Q: The starting design is an antibody Fv against ThiS, a thiamine biosynthesis protein from Bacillaceae.

Target sequence: MEVKINGQLVTVPDNVMTIDDLVHHFKLKNRTVMVEHNHIILRTNEHEKVTVANGDTIELVQFVGGG

Starting heavy and light chains: VH: EVQLVQSGAEVKKPGSSVKVSCKASGGLDDDTGISWVRQAPGQGLEWMGVILHVLGRTNYAQKFQGRVTITADESTSTAYMELSSLRSEDTAVYYCARLDIYYGAIDSWGQGTLVTVSS VL: NFMLTQPHSVSESPGKTVTISCTRSSGSIGSIPVQWYQQRPGSAPTTVIYENSKRPSGVPDRFSGSIDSSSNSASLTISGLKTEDEADYYCQSFEGFSSVMVFGGGTKLTVL

Co-folded model of the target and the binder:
Amino acid sequence: MEVKINGQLVTVPDNVMTIDDLVHHFKLKNRTVMVEHNHIILRTNEHEKVTVANGDTIELVQFVGGG
Amino acid sequence: EVQLVQSGAEVKKPGSSVKVSCKASGGLDDDTGISWVRQAPGQGLEWMGVILHVLGRTNYAQKFQGRVTITADESTSTAYMELSSLRSEDTAVYYCARLDIYYGAIDSWGQGTLVTVSS
Amino acid sequence: NFMLTQPHSVSESPGKTVTISCTRSSGSIGSIPVQWYQQRPGSAPTTVIYENSKRPSGVPDRFSGSIDSSSNSASLTISGLKTEDEADYYCQSFEGFSSVMVFGGGTKLTVL
């Protein structure tokens, strides 16, 4: 499927089902990633419950905590 | 303990704008957002919007879309809420609140800022 | 969109127990977390319950939160009522998995 991630059109495997899957696909850690999904800021502990669909727009930023 | 300190009370005329500041004493943490909530005299709490400065993104309540602008300045650890085209119905106490974005819990409230819109 | 409906007021005597309800108009109450805030007259709100039933540090254990799926409501229960508990109480939840907040209308608690 195709999704727009940080302003760029990206093809992701069809086995990417959730925002959590997408974060793992990019080898990132969910607890340190902030997500806006289709212009809505998500709560970070809900990433595994939010589905990714073809044509979605996603802003994804990893923040650096002290640890 | 993080403390949120807001700017002082304001008296405004209808049609003008107000900009309220909210300084976080411990800094703007990357895993938090600043939410803005208002309360008209004798009324309940009304959510206005949130900024997550790490994303540089905001969400606004539909009622305020087009009139509210929420910003943050990380270098001064200060969030701002600007409400334009003021009406008498906008007379309220305006609160900033720090949102833990992981759990969705407010862990600190500012002292509130009274904005009076005299008609 | 959904609404959170609270009773306008409740009253009870010191030492007794009161329950404040918060009914969600659409969607399941327990699948999206509910918070509770206390606001004493002239003061900013403070959080007394988050994630349905968790208490922040410093909130006494006589404050408890619960979910009733059958009535699609959350409840704040205050046992051993003290005169200092006289305040307005607000429930709050979110639109889905987002950070977009919805507040209940508030309940005035009087301790007689």

How does it sit on the target?

A: Every structure and binding outcome here comes from computation rather than experiment. Numbering is sequential along each chain, with antibody residues marked heavy or light.

Heavy CDR1 and CDR2 cover a hydrophobic patch formed by target M34, I41, V61 and F63, while heavy R57 makes salt bridges to target E36 and E59. Heavy CDR3 meets target T44 and N45, and light CDR3 hydrogen-bonds to the target loop at I41 and R43. This design is the first baseline, and each candidate is compared with the best so far.

Q: Does P to L at light position 33 improve recognition of the target?

A: No, predicted recognition worsens sharply. Light P33, in CDR1, rests against target R43, whereas the leucine candidate has no reliable placement. Proline's compact ring and restricted backbone may suit this spot better than a longer, flexible side chain.

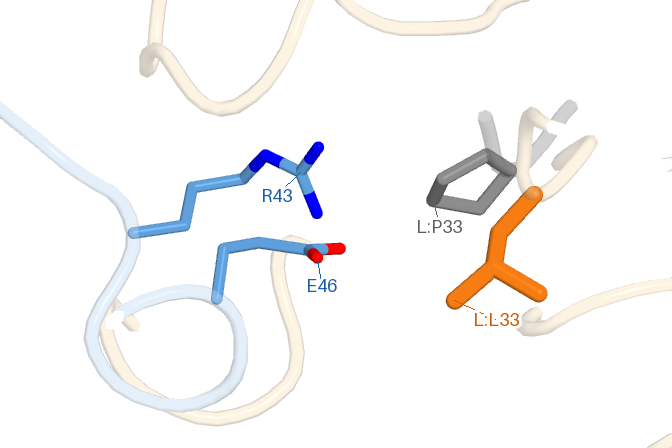
P to L at light position 33, with the old side chain gray, the new one orange, and target R43 and E46 blue. Dashes in these pictures mark polar contacts in a single prediction; the text counts only contacts that most of the models share.

Q: Is S to I at light position 98 an upgrade?

A: No, a large predicted downgrade. Light S98 hydrogen-bonds to target R43 through its backbone. Isoleucine has the same backbone atoms, but its branched side chain might distort this part of CDR3. The new binding arrangement is too uncertain to confirm that.

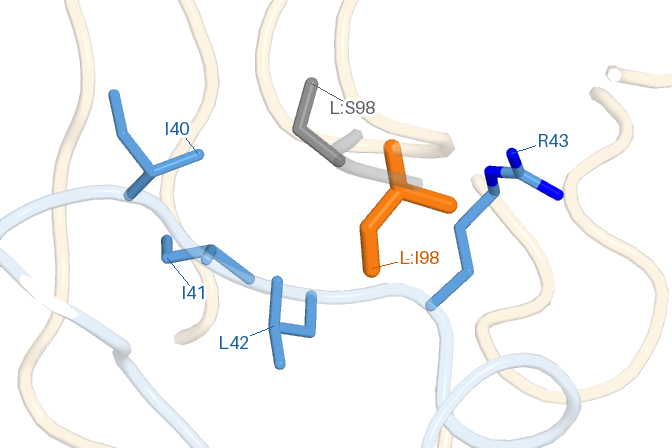
S to I at light position 98, overlaid on the baseline pose, with target I40, I41, L42 and R43.

Q: If we change L to Y at heavy position 55, do we lose affinity?

A: Yes, predicted affinity falls. Heavy L55 lies against target M34 and V61, a good chemical match for leucine. Tyrosine brings a rigid ring and a polar hydroxyl that may fit less well, though its contacts cannot be assigned reliably.

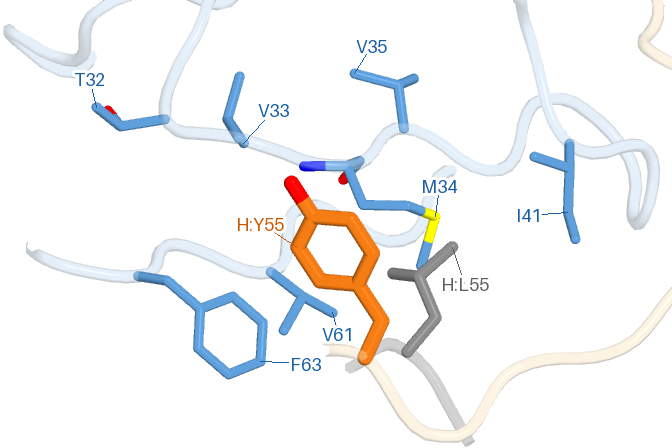
L to Y at heavy position 55, with target residues including M34, I41, V61 and F63.

Q: Tighter or looser after combining L to F at heavy position 55, F to Q at light position 94 and S to W at light position 99?

A: Much looser, as modelled. In the baseline, heavy L55 touches target M34 and V61, light F94 lies against target R43, and light S99 pairs its backbone with that of target I41. No dependable complex emerges for the candidate, and the loss cannot be pinned on any single replacement.

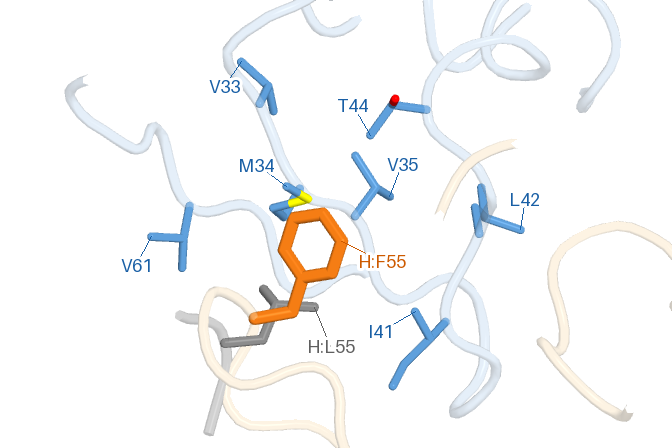
L to F at heavy position 55, overlaid on the baseline pose, with target residues including M34, I41 and V61.

Q: Would the antibody bind better or worse after S to A at light position 99?

A: Better, by prediction. Alanine keeps the backbone hydrogen bond with target I41 and now also packs against that residue, while heavy L55 gains contact with target E59. A small nonpolar side chain plausibly suits the neighbouring isoleucine better than a hydroxyl does. Light A99 joins the baseline.

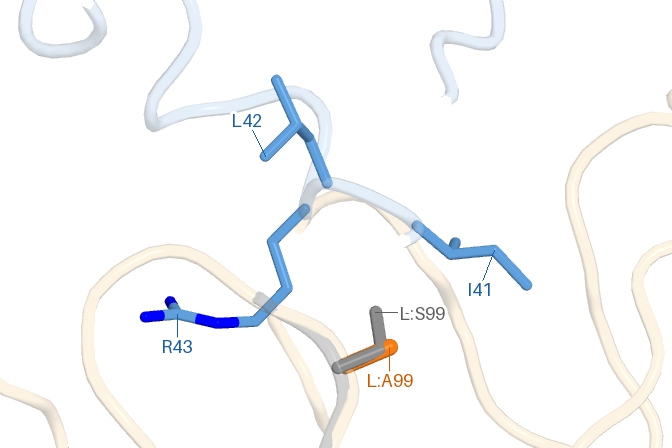
S to A at light position 99, with target I41, L42 and R43.

Q: Say whether N to F at heavy position 59 raises binding.

A: It doesn't; predicted binding drops steeply. Heavy N59 hydrogen-bonds to the target backbone at H39 and I41 and also rests against I41. Phenylalanine's side chain cannot make those bonds, which may explain why the candidate finds no convincing placement.

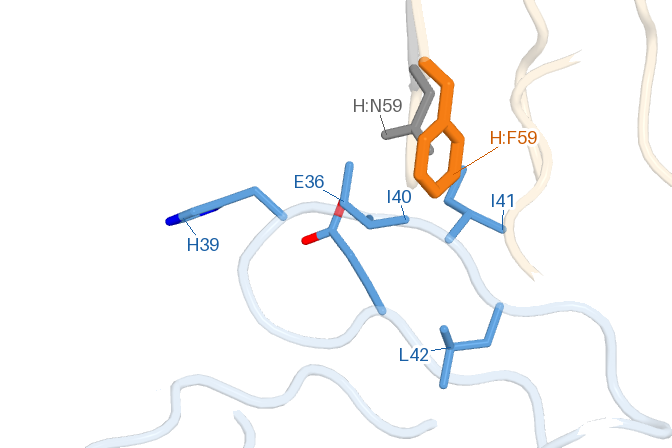
N to F at heavy position 59, overlaid on the baseline pose, with target E36 and H39 through L42.

Q: Does S to E at light position 98 improve recognition?

A: No, computed recognition is far worse. Glutamate might seem a natural partner for target R43, but the existing bond comes from the backbone of light S98, so a new side chain need not point toward the arginine. There is no trustworthy pose to support a salt bridge.

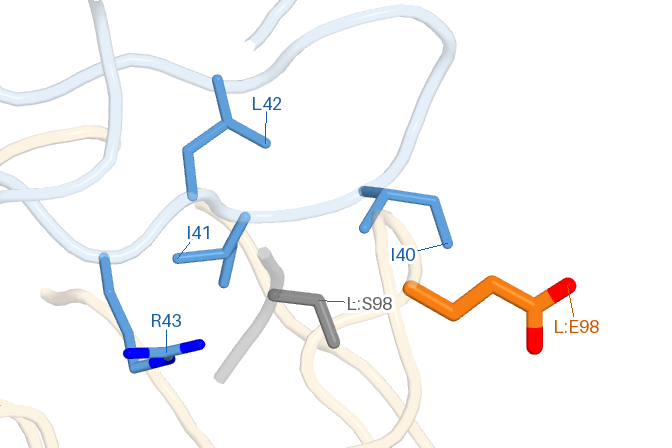
S to E at light position 98, overlaid on the baseline pose, with target I40 through R43.

Q: Is N to R at heavy position 59 an upgrade?

A: No, a severe predicted downgrade, with the new contacts left uncertain. Arginine can donate hydrogen bonds, but it is much longer than asparagine. Taken with the phenylalanine result, this suggests that bonding to the target backbone at H39 and I41 takes a short polar side chain.

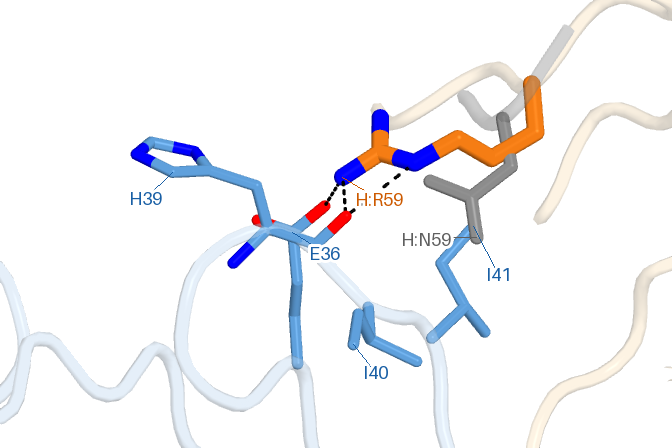
N to R at heavy position 59, with target E36, H39, I40 and I41.

Q: If we change S to V at light position 98, do we lose affinity?

A: Yes, expected affinity falls a long way. The pose is too doubtful to tell whether the backbone bond to target R43 survives. Valine, isoleucine and glutamate are all larger than serine, so limited room or a need to preserve the loop's shape could account for all of them.

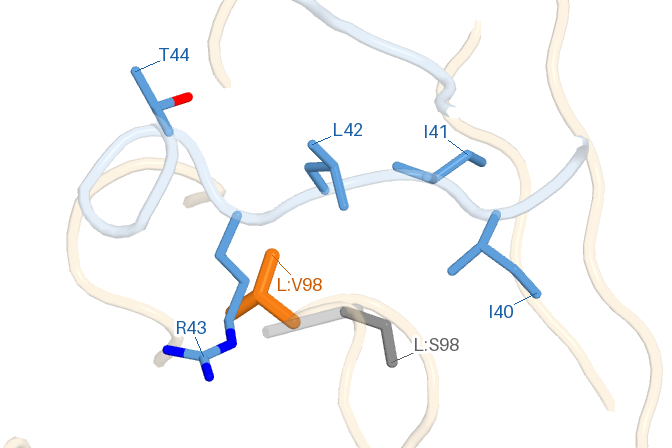
S to V at light position 98, overlaid on the baseline pose, with target I40 through T44.

Q: Tighter or looser after D to H at heavy position 29, T to S at heavy position 32 and V to I at light position 100?

A: Tighter, in the prediction. Light I100 reaches target I40, where valine had no steady contact. In CDR1, heavy position 29 has no lasting contact either way, and heavy S32 gives up threonine's marginal touch on target M34. Heavy Y102 also loses its hydrogen bond to target R31. The added hydrophobic contact may help, but no replacement is isolated, so none earns the credit alone. All three enter the baseline.

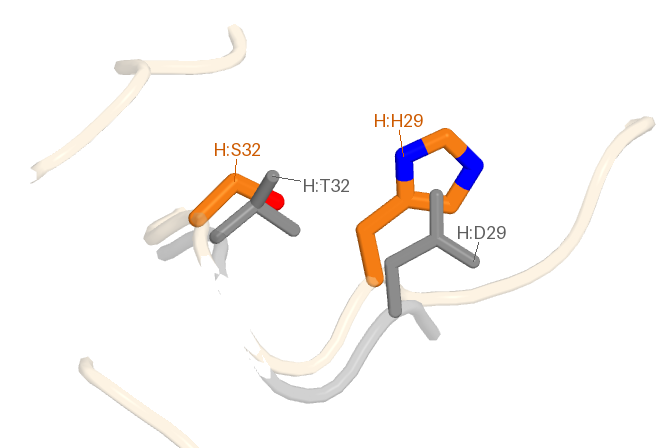
T to S at heavy position 32 and D to H at heavy position 29, with no target residue near enough to draw.

Q: Would it bind better or worse after A to Y at light position 99?

A: Worse, according to the prediction. Tyrosine spreads across target I41, L42 and R43, but alanine's backbone bond with I41 disappears, and light P33 loses touch with target R43. Elsewhere, heavy L55 reaches target I41, heavy I101 reaches target F63, and heavy Y102 switches its bond to the backbone of target N45. The ring seems to gain contact at the cost of close backbone pairing, so alanine stays.

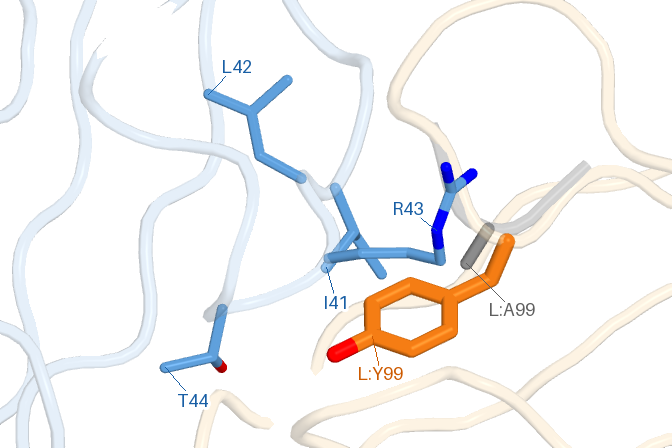
A to Y at light position 99, with target I41 through T44.

Q: Say whether I to R at heavy position 101 raises binding.

A: It doesn't; it greatly lowers predicted binding. Heavy I101, in CDR3, sits against target M34 and R43 and pairs its backbone with target T44. Arginine instead hydrogen-bonds to target T44 and the backbone of target R31 and V33, and touches target F63.

Heavy Y102 takes over the backbone pairing with target T44 and loses its bond to target N45, while heavy V54 and R57 lose contact with target V61 and I41, respectively. The new polar bonds apparently fail to repay this rearrangement.

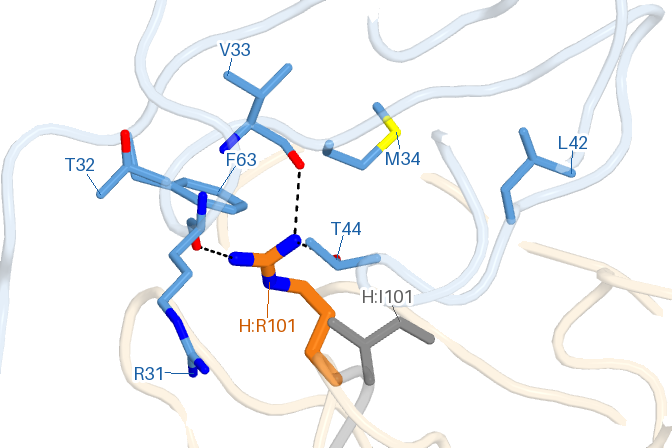
I to R at heavy position 101, with target residues including R31, V33, M34, T44 and F63.

Q: Does L to Y at heavy position 52 improve recognition?

A: No, modelled recognition is much worse. Both side chains contact target M34 and I41. Heavy V54 loses target V61, while heavy L55 gains target I41 and heavy Y102 gains a backbone pairing with target N45. Tyrosine may crowd the hydrophobic patch, but these shifts do not clearly explain so large a loss.

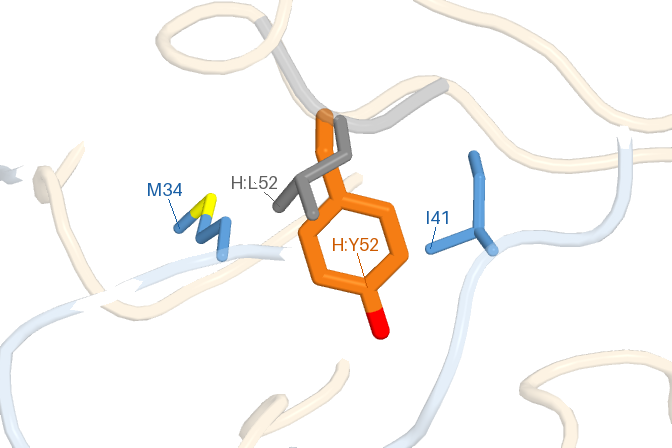
L to Y at heavy position 52, with target M34 and I41.

Q: Is it an upgrade to combine D to W at heavy position 30, T to I at heavy position 58 and S to Y at light position 98?

A: No, a major predicted downgrade, with no credible bound arrangement. In the baseline, heavy D30 contacts target F63, heavy T58 only grazes target E36 and I41, and the light S98 backbone bonds to target R43. The other results at light position 98 make tyrosine a suspect, though either heavy replacement could contribute.

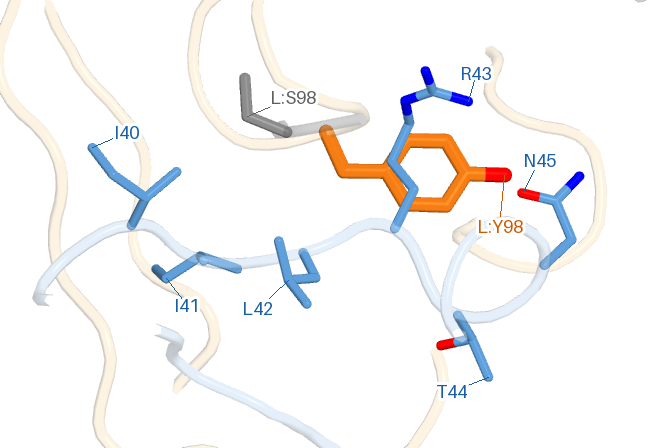
S to Y at light position 98, overlaid on the baseline pose, with target I40 through N45.

Q: If we change F to L at light position 97, do we lose affinity?

A: Yes, computed affinity falls sharply. Leucine keeps phenylalanine's backbone bond with target R43 and its contacts with target E46, K49 and V50, so the partners alone do not explain it. The broad aromatic ring may cover that surface more fully.

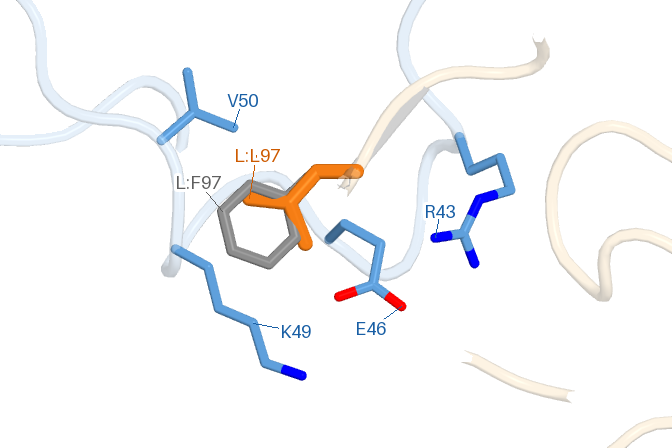
F to L at light position 97, with target R43, E46, K49 and V50.

Q: Tighter or looser after E to L at light position 95?

A: Tighter, as predicted. Neither residue makes a lasting contact with the target. Elsewhere, heavy L55 gains target E36 and heavy I101 loses target M34, which offers no clear explanation. An indirect effect on the shape or charge of light CDR3 is possible. Light L95 joins the baseline.

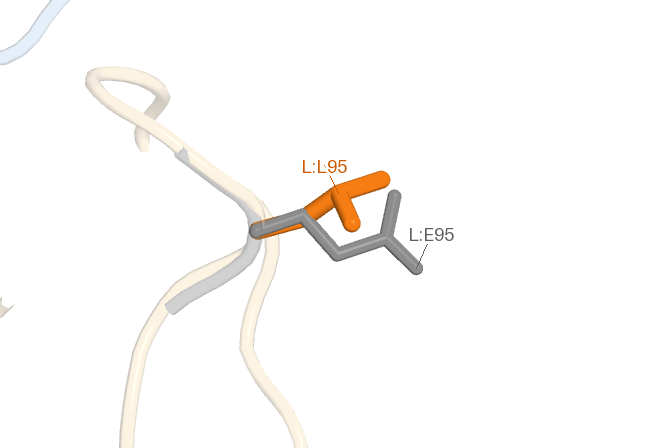
E to L at light position 95, with no target residue near enough to draw.

Q: On this baseline, would it bind better or worse after F to L at light position 97?

A: Much worse again, by prediction. The backbone bond with target R43 and the contacts with target E46, K49 and V50 persist. Heavy L55 trades target E36 for V35 and L60, and heavy I101 regains target M34. A loss on both baselines strengthens the inference that the ring matters, and light F97 stays.

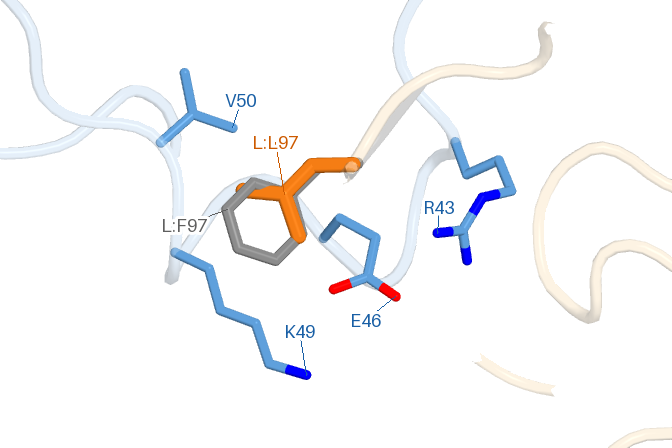
F to L at light position 97, shown with target R43, E46, K49 and V50.

Q: Which design ranks best overall?

A: The one carrying heavy H29 and S32 with light L95, A99 and I100. Its predicted binding is far better than the starting design's, and its interface is modelled with confidence.

Its sequences are: VH: EVQLVQSGAEVKKPGSSVKVSCKASGGLHDDSGISWVRQAPGQGLEWMGVILHVLGRTNYAQKFQGRVTITADESTSTAYMELSSLRSEDTAVYYCARLDIYYGAIDSWGQGTLVTVSS VL: NFMLTQPHSVSESPGKTVTISCTRSSGSIGSIPVQWYQQRPGSAPTTVIYENSKRPSGVPDRFSGSIDSSSNSASLTISGLKTEDEADYYCQSFLGFSAIMVFGGGTKLTVL

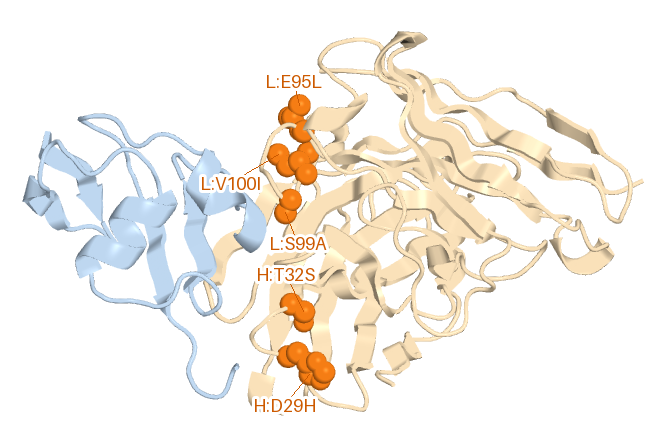
The whole final complex, with the target pale blue, the antibody pale orange and side chains that differ from the start as orange spheres.

Q: What does this target want from a binder?

A: The predictions favor close backbone pairing: light A99 with target I41, light F97 with target R43, and heavy I101 with target T44. The preferred side chains there are small and nonpolar at light 99, aromatic at light 97 and aliphatic at heavy 101. Around target R43, they favor keeping light P33 and S98, alongside the contacts from light F94 and G96.

On the hydrophobic patch, they favor leucine over tyrosine at heavy 52 and 55. At its edge, the short amide of heavy N59 bonds to the target backbone, and heavy R57 retains a salt bridge to target E36. Away from direct contact, leucine is preferred to glutamate at light 95, while light I100 is supported only together with heavy H29 and S32.

The predictions argue against enlarging light 98 or heavy 59, putting a bulky ring at light 99 or arginine at heavy 101, and giving up the ring at light 97.